Minibinder variants against a META domain protein from Kingella denitrificans

This site on the Kingella denitrificans META domain protein posed a mixed chemical problem. An exposed strand edge offered backbone hydrogen bonds, a neighboring helix carried both acidic and basic side chains, and the N-terminal stretch was largely nonpolar. A binder of 67 residues had to accommodate them on one small surface. All structures and outcomes here were computed, not measured, so every statement about binding is a prediction from a modeled interface.

Target sequence: MNTKILSAIAALMMAAAAPAAQHGMEHAGTQSKQPAPVTHPLHGDWQVRRIQAAAPAAPLTVSIRADGRLTVRGGCNGLSVNYRISGRRLHLSHAMSTLMACPDESLMQADDQIGRALRQTAGYRISGKTLWLLDGRGRKLIETQKQPAQD

Starting binder: DSPAERRQRRALLRLVRAGELTALGYAWNDGRFYLVARYRGRVEYYEITEAFYRELRRAYRAVLARQ

In silico complex, binder last:
């Protein structure tokens, strides 16, 4: 068998949890709590309106969570990505998606549209209820609208 | 794509069609793409190209339609 199949990086793409180095160095009585959750204008559910100037092939929602996760739903497969914010930069890493085939081509097309755009994403801009995800040159990749929240 | 990439692509597709490798998903990080699969009871990552990802998706749809 061709061993090149086995030379792929065997890194699990699950968030290799940095097992938090042990918090055991803290005084136990302080309830070593996580800092209060940081609220950021990016957090929330965003309905995708355009991807690289085209309408998405299926209704897609991008959820940006306070826990550092960005997820996409509505296509054939879910996509989960870690994100970090630095100023106007948005760094995406450790993406994972299932690879199911769906009879509906539009669902798979939607997965492809947003996956390609997310791989190029390096920044963001928010104005009102509109969020744009931008490439490294500031060009618009994904335009979204904030979903009405119960939040 | 290189001859080596074509050989890898065909080998992976053969294993999937034979039921010896189950594609579970894909992943990307730092500009590289991976097929996430189960092979002989273990979860493995195989580095792939974006073109193969698209081909694999089409192949899965065709296989499902024949089942």
């Amino acid at each position: 068998m061709n061993t090149k199949i086995l030379s792929a990086i065997a890194a699990l793409m699950m968030a290799a949890a940095a097992p938090a180095a042990q918090h055991g160095m803290e005084h136990a009585g302080t309830q070593s709590k996580q800092p209060a959750p940081v609220t950021h204008p990016l957090h929330g559910d965003w309905q995708v309106r355009r991807i690289q100037a085209a309408a998405p092939a299926a209704p897609l929602t991008v959820s940006i969570r306070a826990d550092g996760r960005l997820t996409v739903r509505g296509g054939c497969n879910g996509l989960s990505v870690n994100y970090r914010i630095s100023g106007r930069r948005l760094h995406l890493s450790h993406a994972m998606s299932t690879l199911m085939a769906c009879p509906d081509e539009s669902l798979m097309q939607a997965d492809d549209q947003i996956g390609r755009a997310l791989r190029q994403t390096a920044g963001y801009r928010i104005s009102g209820k509109t969020l744009w995800l931008l490439d490294g040159r500031g060009r618009k990749l994904i335009e979204t609208q904030k979903q009405p929240a119960q939040d | 794509d290189s001859p080596a990439e074509r050989r890898q692509r065909r080998a992976l597709l053969r294993l999937v069609r034979a039921g010896e490798l189950t594609a579970l998903g894909y992943a990307w990080n730092d500009g590289r793409f991976y097929l996430v699969a189960r092979y002989r009871g273990r979860v493995e990552y195989y580095e792939i190209t974006e073109a193969f990802y698209r081909e694999l998706r089409r192949a899965y749809r065709a296989v499902l339609a024949r089942q």

At the start, the binder's first strand paired with target A95, S97 and L99. Its second helix faced target M108, D112, R116 and R119, and its first helix rested on target I5. Each mutant was compared with the parent sequence, meaning the best design up to that point. All replacements were in the binder.

1. Y26V replaced a first-strand tyrosine that lay against target S97 and paired with its backbone. Predicted binding was essentially unchanged, and the parent sequence was retained. Valine kept the pairing and contacted target L99 in a shifted pose. The backbone bond probably did not require an aromatic side chain.

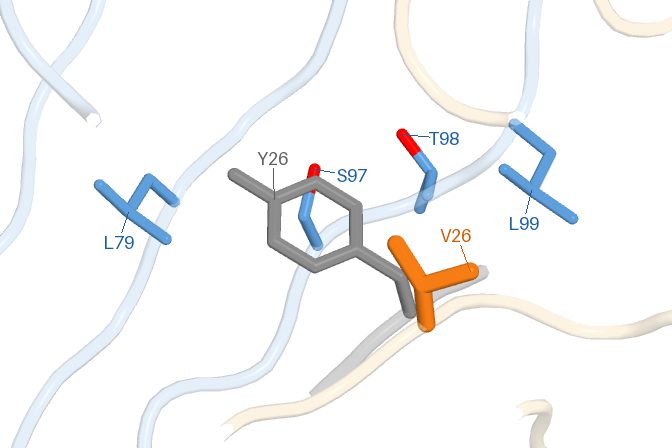
Y26V is shown with target L79, S97, T98 and L99, with the old side chain in gray, the new one in orange and target residues in blue. These views use one predicted model apiece and draw its polar contacts as dashes; some don't hold up in repeat predictions, and the text doesn't count them.

2. F33Y added a hydroxyl to a second-strand ring resting on target R119, while Y46F removed one from a third-strand residue with no consistent contact. The pair was predicted to weaken binding and was dropped. The mutant could not be placed reliably on the target, so contacts offered no explanation.

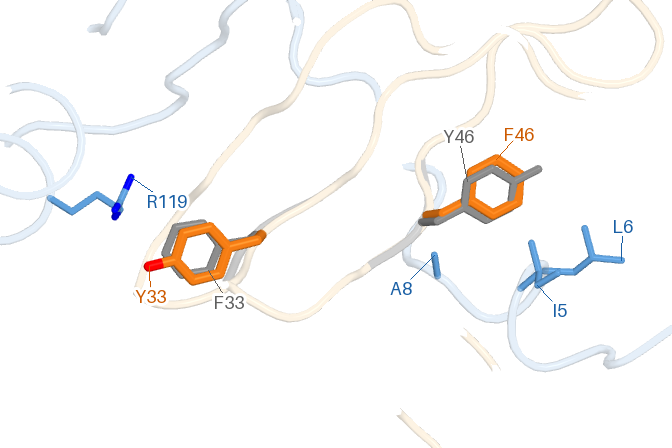
F33Y and Y46F are overlaid on the parent's pose near target I5, L6, A8 and R119.

3. R7Q and Q8W altered first-helix residues that grazed target N2 and I5, respectively. Predicted binding stayed about level, and neither was kept. Neither new side chain held a contact, although binder N29 gained a hydrogen bond to target H94 as the pose moved. These positions seemed to contribute little in this background.

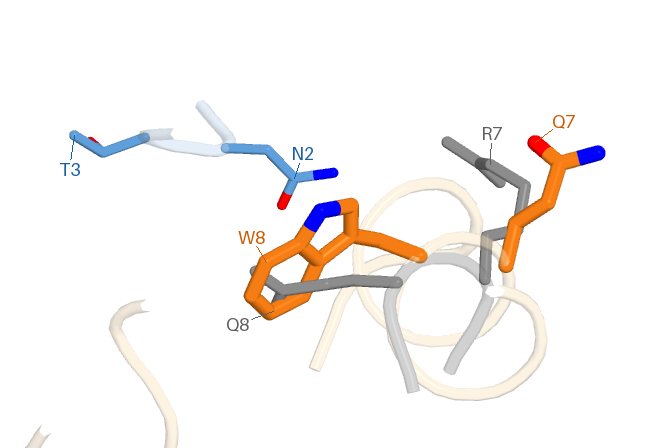
R7Q and Q8W appear near target N2 and T3, with the old binder overlaid on the new pose.

4. N29V was combined with Y46F. The first-strand asparagine had leaned on target H94 and hydrogen-bonded to its backbone, whereas the tyrosine had no regular partner. Predicted binding was reduced, and the parent sequence stood. No dependable pose emerged. Valine cannot make a side-chain hydrogen bond, but Y46F, shared with mutant 2, could equally have been responsible.

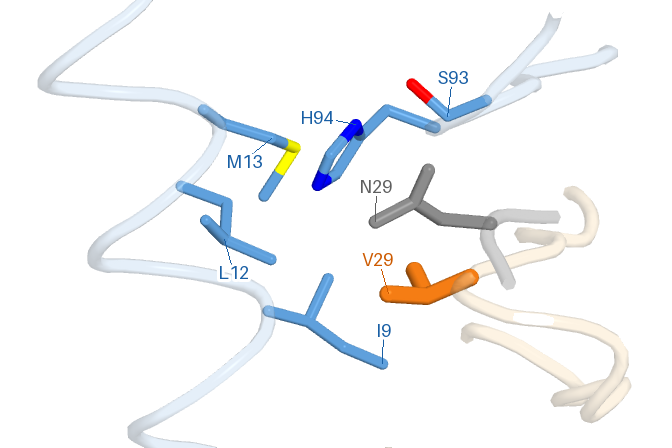
N29V is shown with target I9, L12, M13, S93 and H94.

5. W28P replaced a first-strand tryptophan that paired with the backbone of target A95 and nestled among target V81, A95, L118 and R119. This mutant was predicted to bind more weakly and was set aside. Its placement was uncertain, but proline lacks both a backbone NH and a large aromatic surface, so pairing and packing plausibly both suffered.

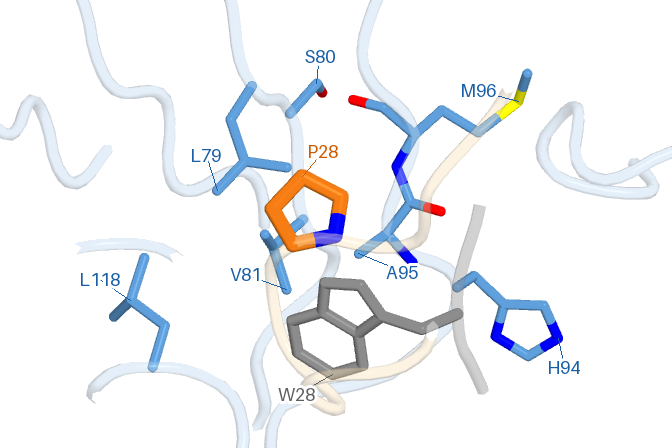
W28P is overlaid on the parent's pose among target residues including V81, H94, A95 and L118.

6. A23P changed an alanine early in the first strand that only brushed target L99. Predicted binding was greatly improved, and the mutant became the parent sequence. Proline also touched L99 only lightly. The pose shifted, with binder R61 gaining a hydrogen bond to the backbone of target C102 and binder Y53 leaving target L99. Local contacts did not explain so large a gain; proline may have restrained the backbone just ahead of the pairing segment.

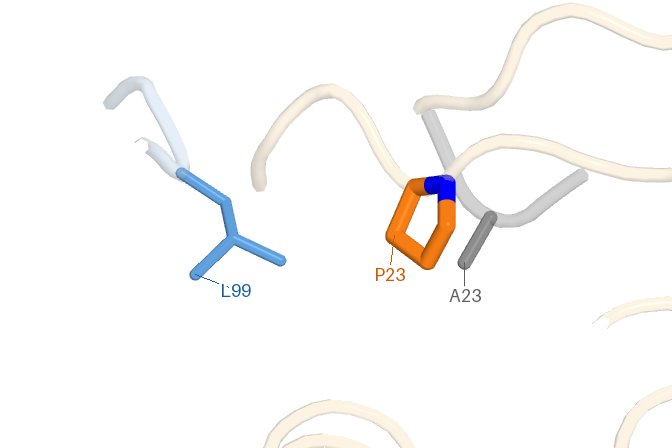
A23P is shown beside target L99.

7. A27V and N29E changed two first-strand residues. The alanine had skimmed target A95 and M96, and the asparagine had hydrogen-bonded to the backbone and side chain of target H94. Together the replacements were predicted to strengthen binding, and both were carried forward. Their own contacts stayed much the same, but in the adjusted pose binder Y26 bonded to target R119 and binder Y53 returned to target L99, while binder W28 lost target L92 and L118. Valine's preference for strands or glutamate's fit with histidine may have helped, though neither was tested alone.

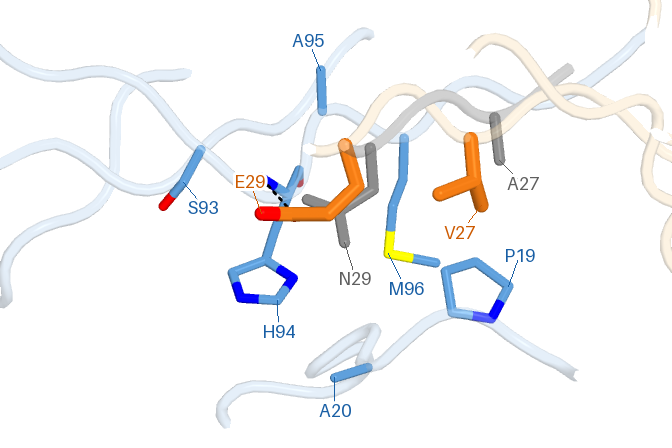
A27V and N29E are shown with target P19, A20 and S93 through M96.

8. Q8F replaced a glutamine that now lay on target M13, and Y26Q replaced the tyrosine touching target S97 and R119. Predicted binding was sharply reduced, and both were discarded. F8 only grazed target I5, while Q26 held target S97 but lost the bond to R119. That loss may have mattered in this pose, although valine had been tolerated at position 26 earlier and Q8F may have contributed.

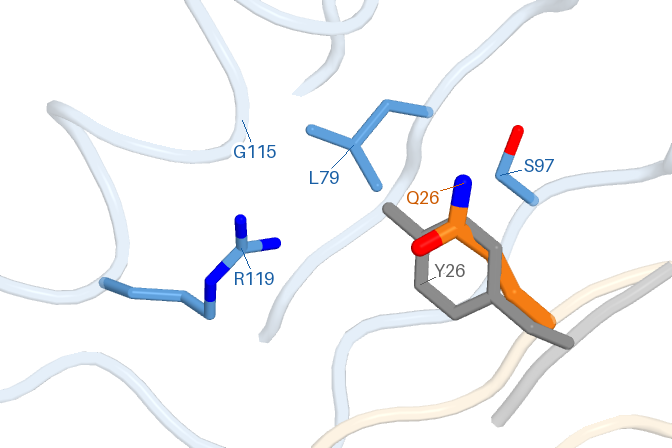
Y26Q is shown with target L79, S97, G115 and R119.

9. R54L and R61F replaced two second-helix arginines. R54 had touched target D112 and sat near the like charge of target R116. R61 had formed a salt bridge with target E105, bonded to the backbone of target C102 and rested on target M108. Predicted binding was improved, making this the parent sequence. L54 made only glancing contacts, whereas F61 settled against target L99, M100, A101 and M108. Relief of charge repulsion, burial of a nonpolar patch, or both probably outweighed the lost polar bonds.

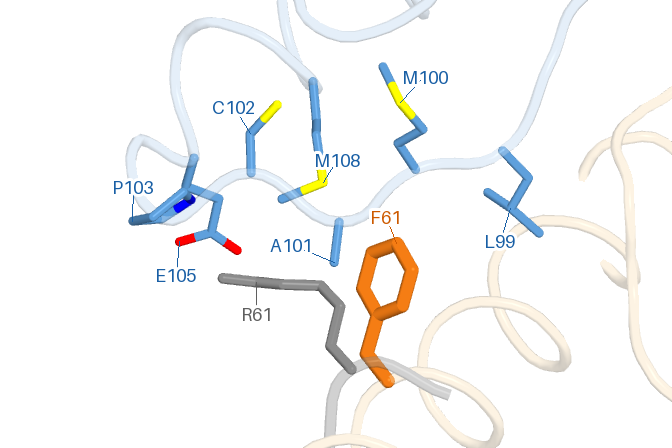
R61F is shown with target L99 through P103, E105 and M108.

10. R40S shortened a loop arginine that had no lasting contact with the target. There was no appreciable change in predicted binding, and the replacement was not adopted. Serine found no partner either, as expected for a position outside the interface.

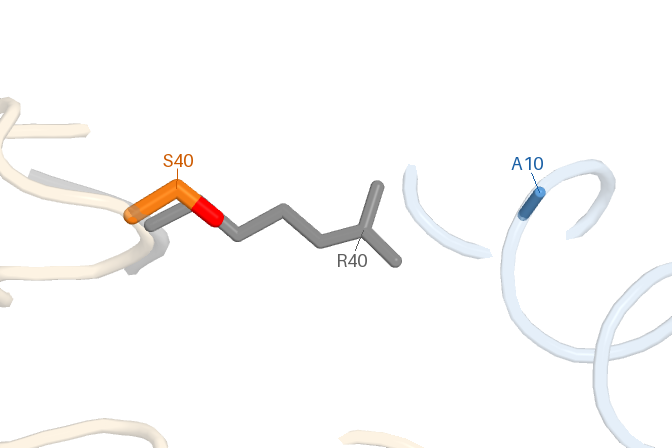
R40S is shown with target A10.

11. L24F enlarged a first-strand residue whose backbone paired with target L99. Predicted binding remained about the same, so leucine stayed. The hydrogen bond survived, although binder Y53 lost its contact with target L99. Position 24 appeared to work mainly through its backbone.

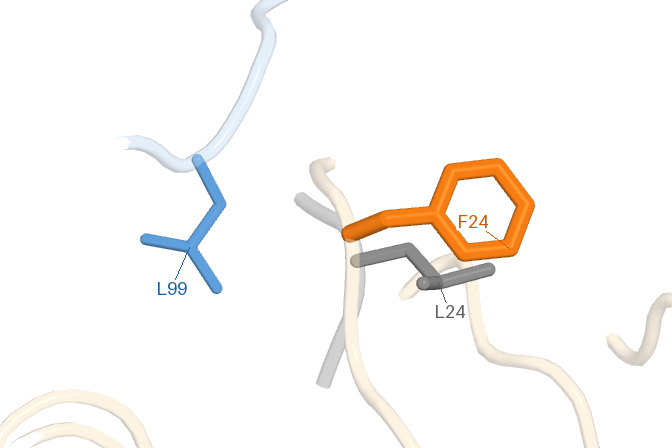
L24F is shown beside target L99.

12. L24S changed that same leucine, and G25N added a side chain to a glycine lying close to target S97, T98 and L99. The pair was predicted to weaken binding greatly and was rejected. Position 24 lost its backbone bond, and binder A11, L12 and L15 came away from target M13. Asparagine may have crowded the paired strands, or serine may have supported the strand less well than leucine or phenylalanine.

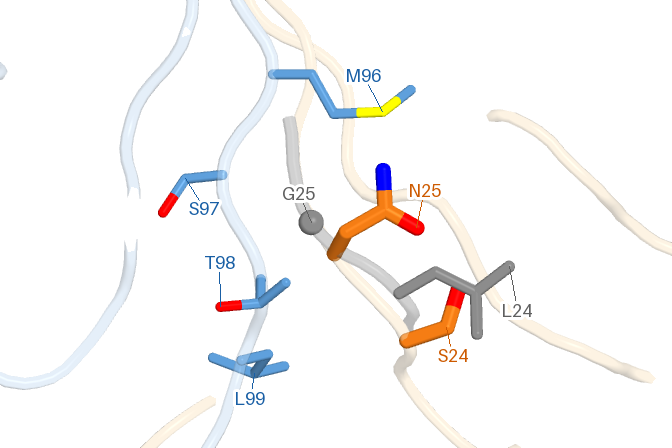
L24S and G25N are shown along target M96 through L99.

13. Y45V replaced a third-strand tyrosine that paired with the backbone of target A16 and covered target A18 and P19. Y53V replaced a second-helix tyrosine on target L99. Predicted binding fell steeply, and the parent sequence was kept. No trustworthy pose was obtained. Loss of aromatic packing, against the target or within the binder, was a plausible cause.

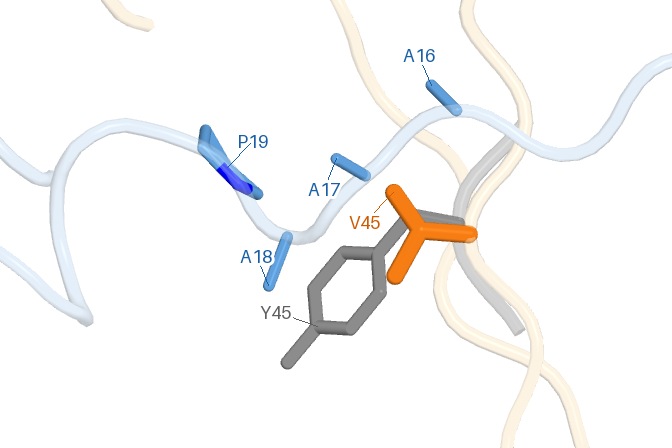
Y45V is overlaid on the parent's pose beside target A16 through P19.

14. Y39F removed the hydroxyl from a second-strand tyrosine on target M13, and F61V replaced the ring spanning target L99, M100, A101 and M108. With predicted binding reduced, neither was retained. F39 had no persistent contact, and V61 scarcely reached target A101. Valine was probably too small for the patch, though the loss at position 39 could also have counted.

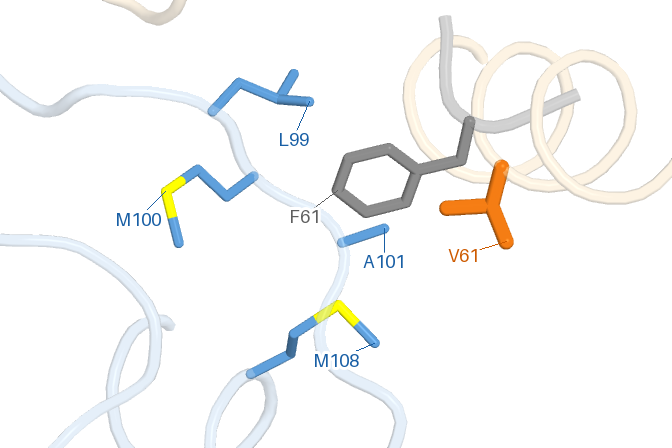
F61V is shown with target L99, M100, A101 and M108.

15. R14P changed a first-helix arginine in light contact with target I5 and I9. E50N changed the second-helix glutamate that formed salt bridges with target R116 and R119. A large reduction in predicted binding ruled the mutant out. N50 hydrogen-bonded to R119 without either salt bridge, and the first helix lost its packing on target M13. Both the missing charge and distortion of the helix by proline were likely contributors.

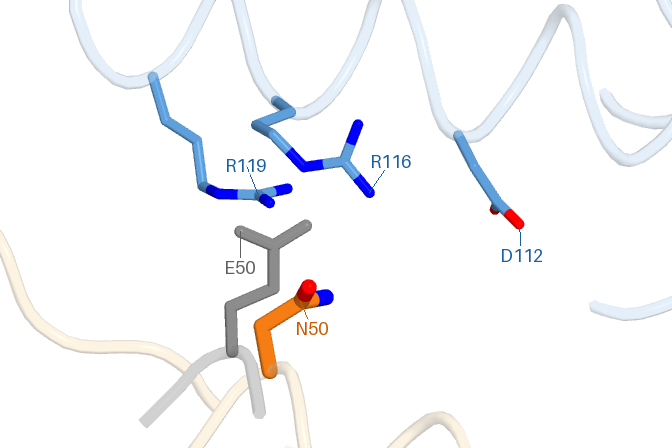
E50N is shown with target D112, R116 and R119.

16. A11V enlarged a first-helix alanine that sat against target I9 and M13, while F61V again replaced the ring on the patch around target A101. The combination was predicted to weaken binding and was not kept. V61 held only A101, V11 had no stable contact, and binder L12 and L15 left target M13. Valine may have fitted poorly at position 11, but F61V, shared with mutant 14, might alone have explained the result.

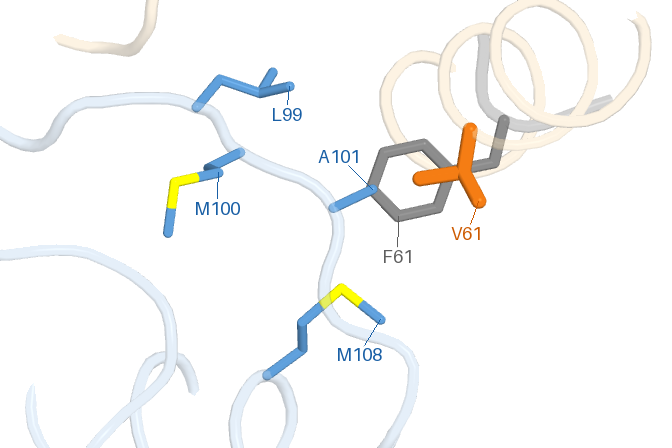
F61V is drawn beside target L99 through A101 and M108.

17. E29M replaced the glutamate that touched target P19 and S93 and hydrogen-bonded to target H94, and F61I replaced the ring over target L99 through A101 and M108. Predicted binding was much reduced, leaving the parent sequence in place. M29 touched H94 without hydrogen bonds, I61 reached only A101 and M108, and the first helix slipped off target M13. The polar and nonpolar losses probably added together.

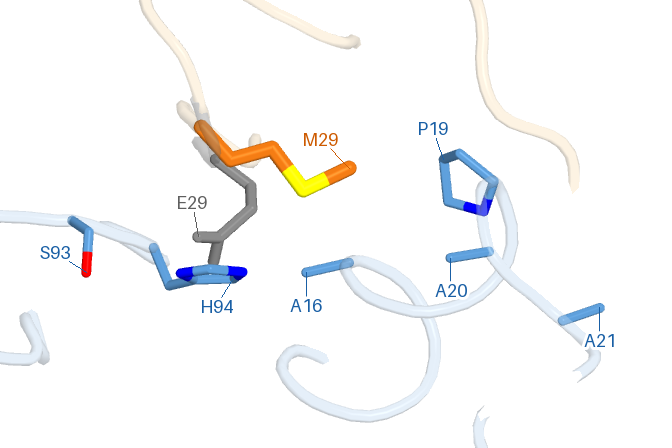
E29M is shown with target A16, P19, A20, A21, S93 and H94.

18. W28Y changed the tryptophan that paired with the backbones of target H94 and A95 and lay against target A95 and R119. R57I changed a second-helix arginine that touched target L99 and formed a salt bridge with target D112. These replacements were predicted to weaken binding markedly and were dropped. Y28 lost the H94 bond and the A95 packing, while I57 kept L99 but lost the salt bridge. The smaller ring, the lost charge, or both may have been responsible, especially as binder E50 now sat near the like charge of target D112.

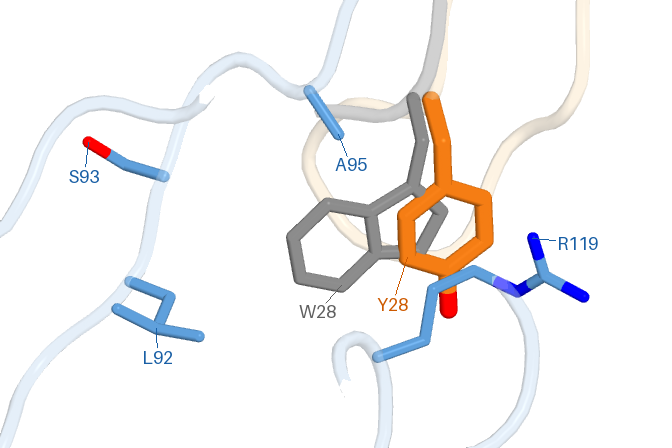
W28Y is shown with target L92, S93, A95 and R119.

The best design of the series was mutant 9, which carried A23P, A27V, N29E, R54L and R61F. Its interface was modeled with confidence, and its predicted binding was greatly improved over the start.

Final binder: DSPAERRQRRALLRLVRAGELTPLGYVWEDGRFYLVARYRGRVEYYEITEAFYLELRRAYFAVLARQ

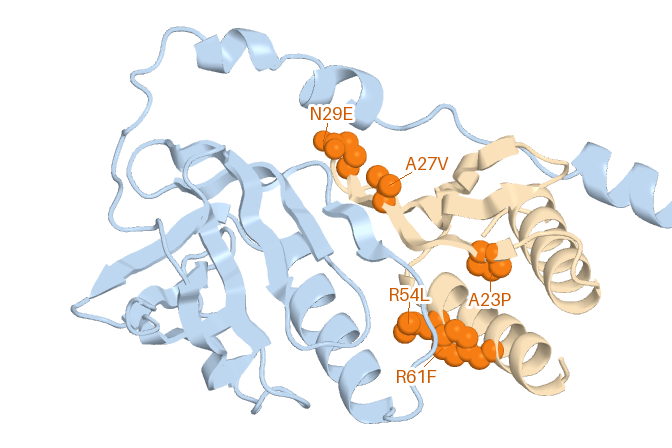
The whole final complex is shown with the target in pale blue, the binder in pale orange and the side chains that differ from the start as orange spheres.

The predictions favored a binder strand paired with target H94 through L99 by way of binder positions 24, 26 and 28. Proline at 23, just ahead of that pairing, was the only replacement to improve predicted binding on its own. The favored strand had leucine or phenylalanine at 24, glycine at 25, tyrosine at 26, valine at 27, tryptophan at 28 and a hydrogen-bonding glutamate at 29.

On the second helix, the models favored matched charges, with binder E50 facing target R116 and R119, binder R57 facing target D112, and a neutral residue at 54. Phenylalanine at 61 covered the target's nonpolar patch more fully than valine or isoleucine. In the favored pose, binder A11, L12 and L15 gathered around target M13, binder Y45 lay over target A18 and P19, and binder Y53 met target L99.

The predictions disfavored proline at 28, along with mutants that put proline in the first helix, added bulk at 25, shrank several of the interface aromatics, or removed the polar partners of target H94, D112 and R116. Most of those changes came in pairs, so the share belonging to each position remained an inference.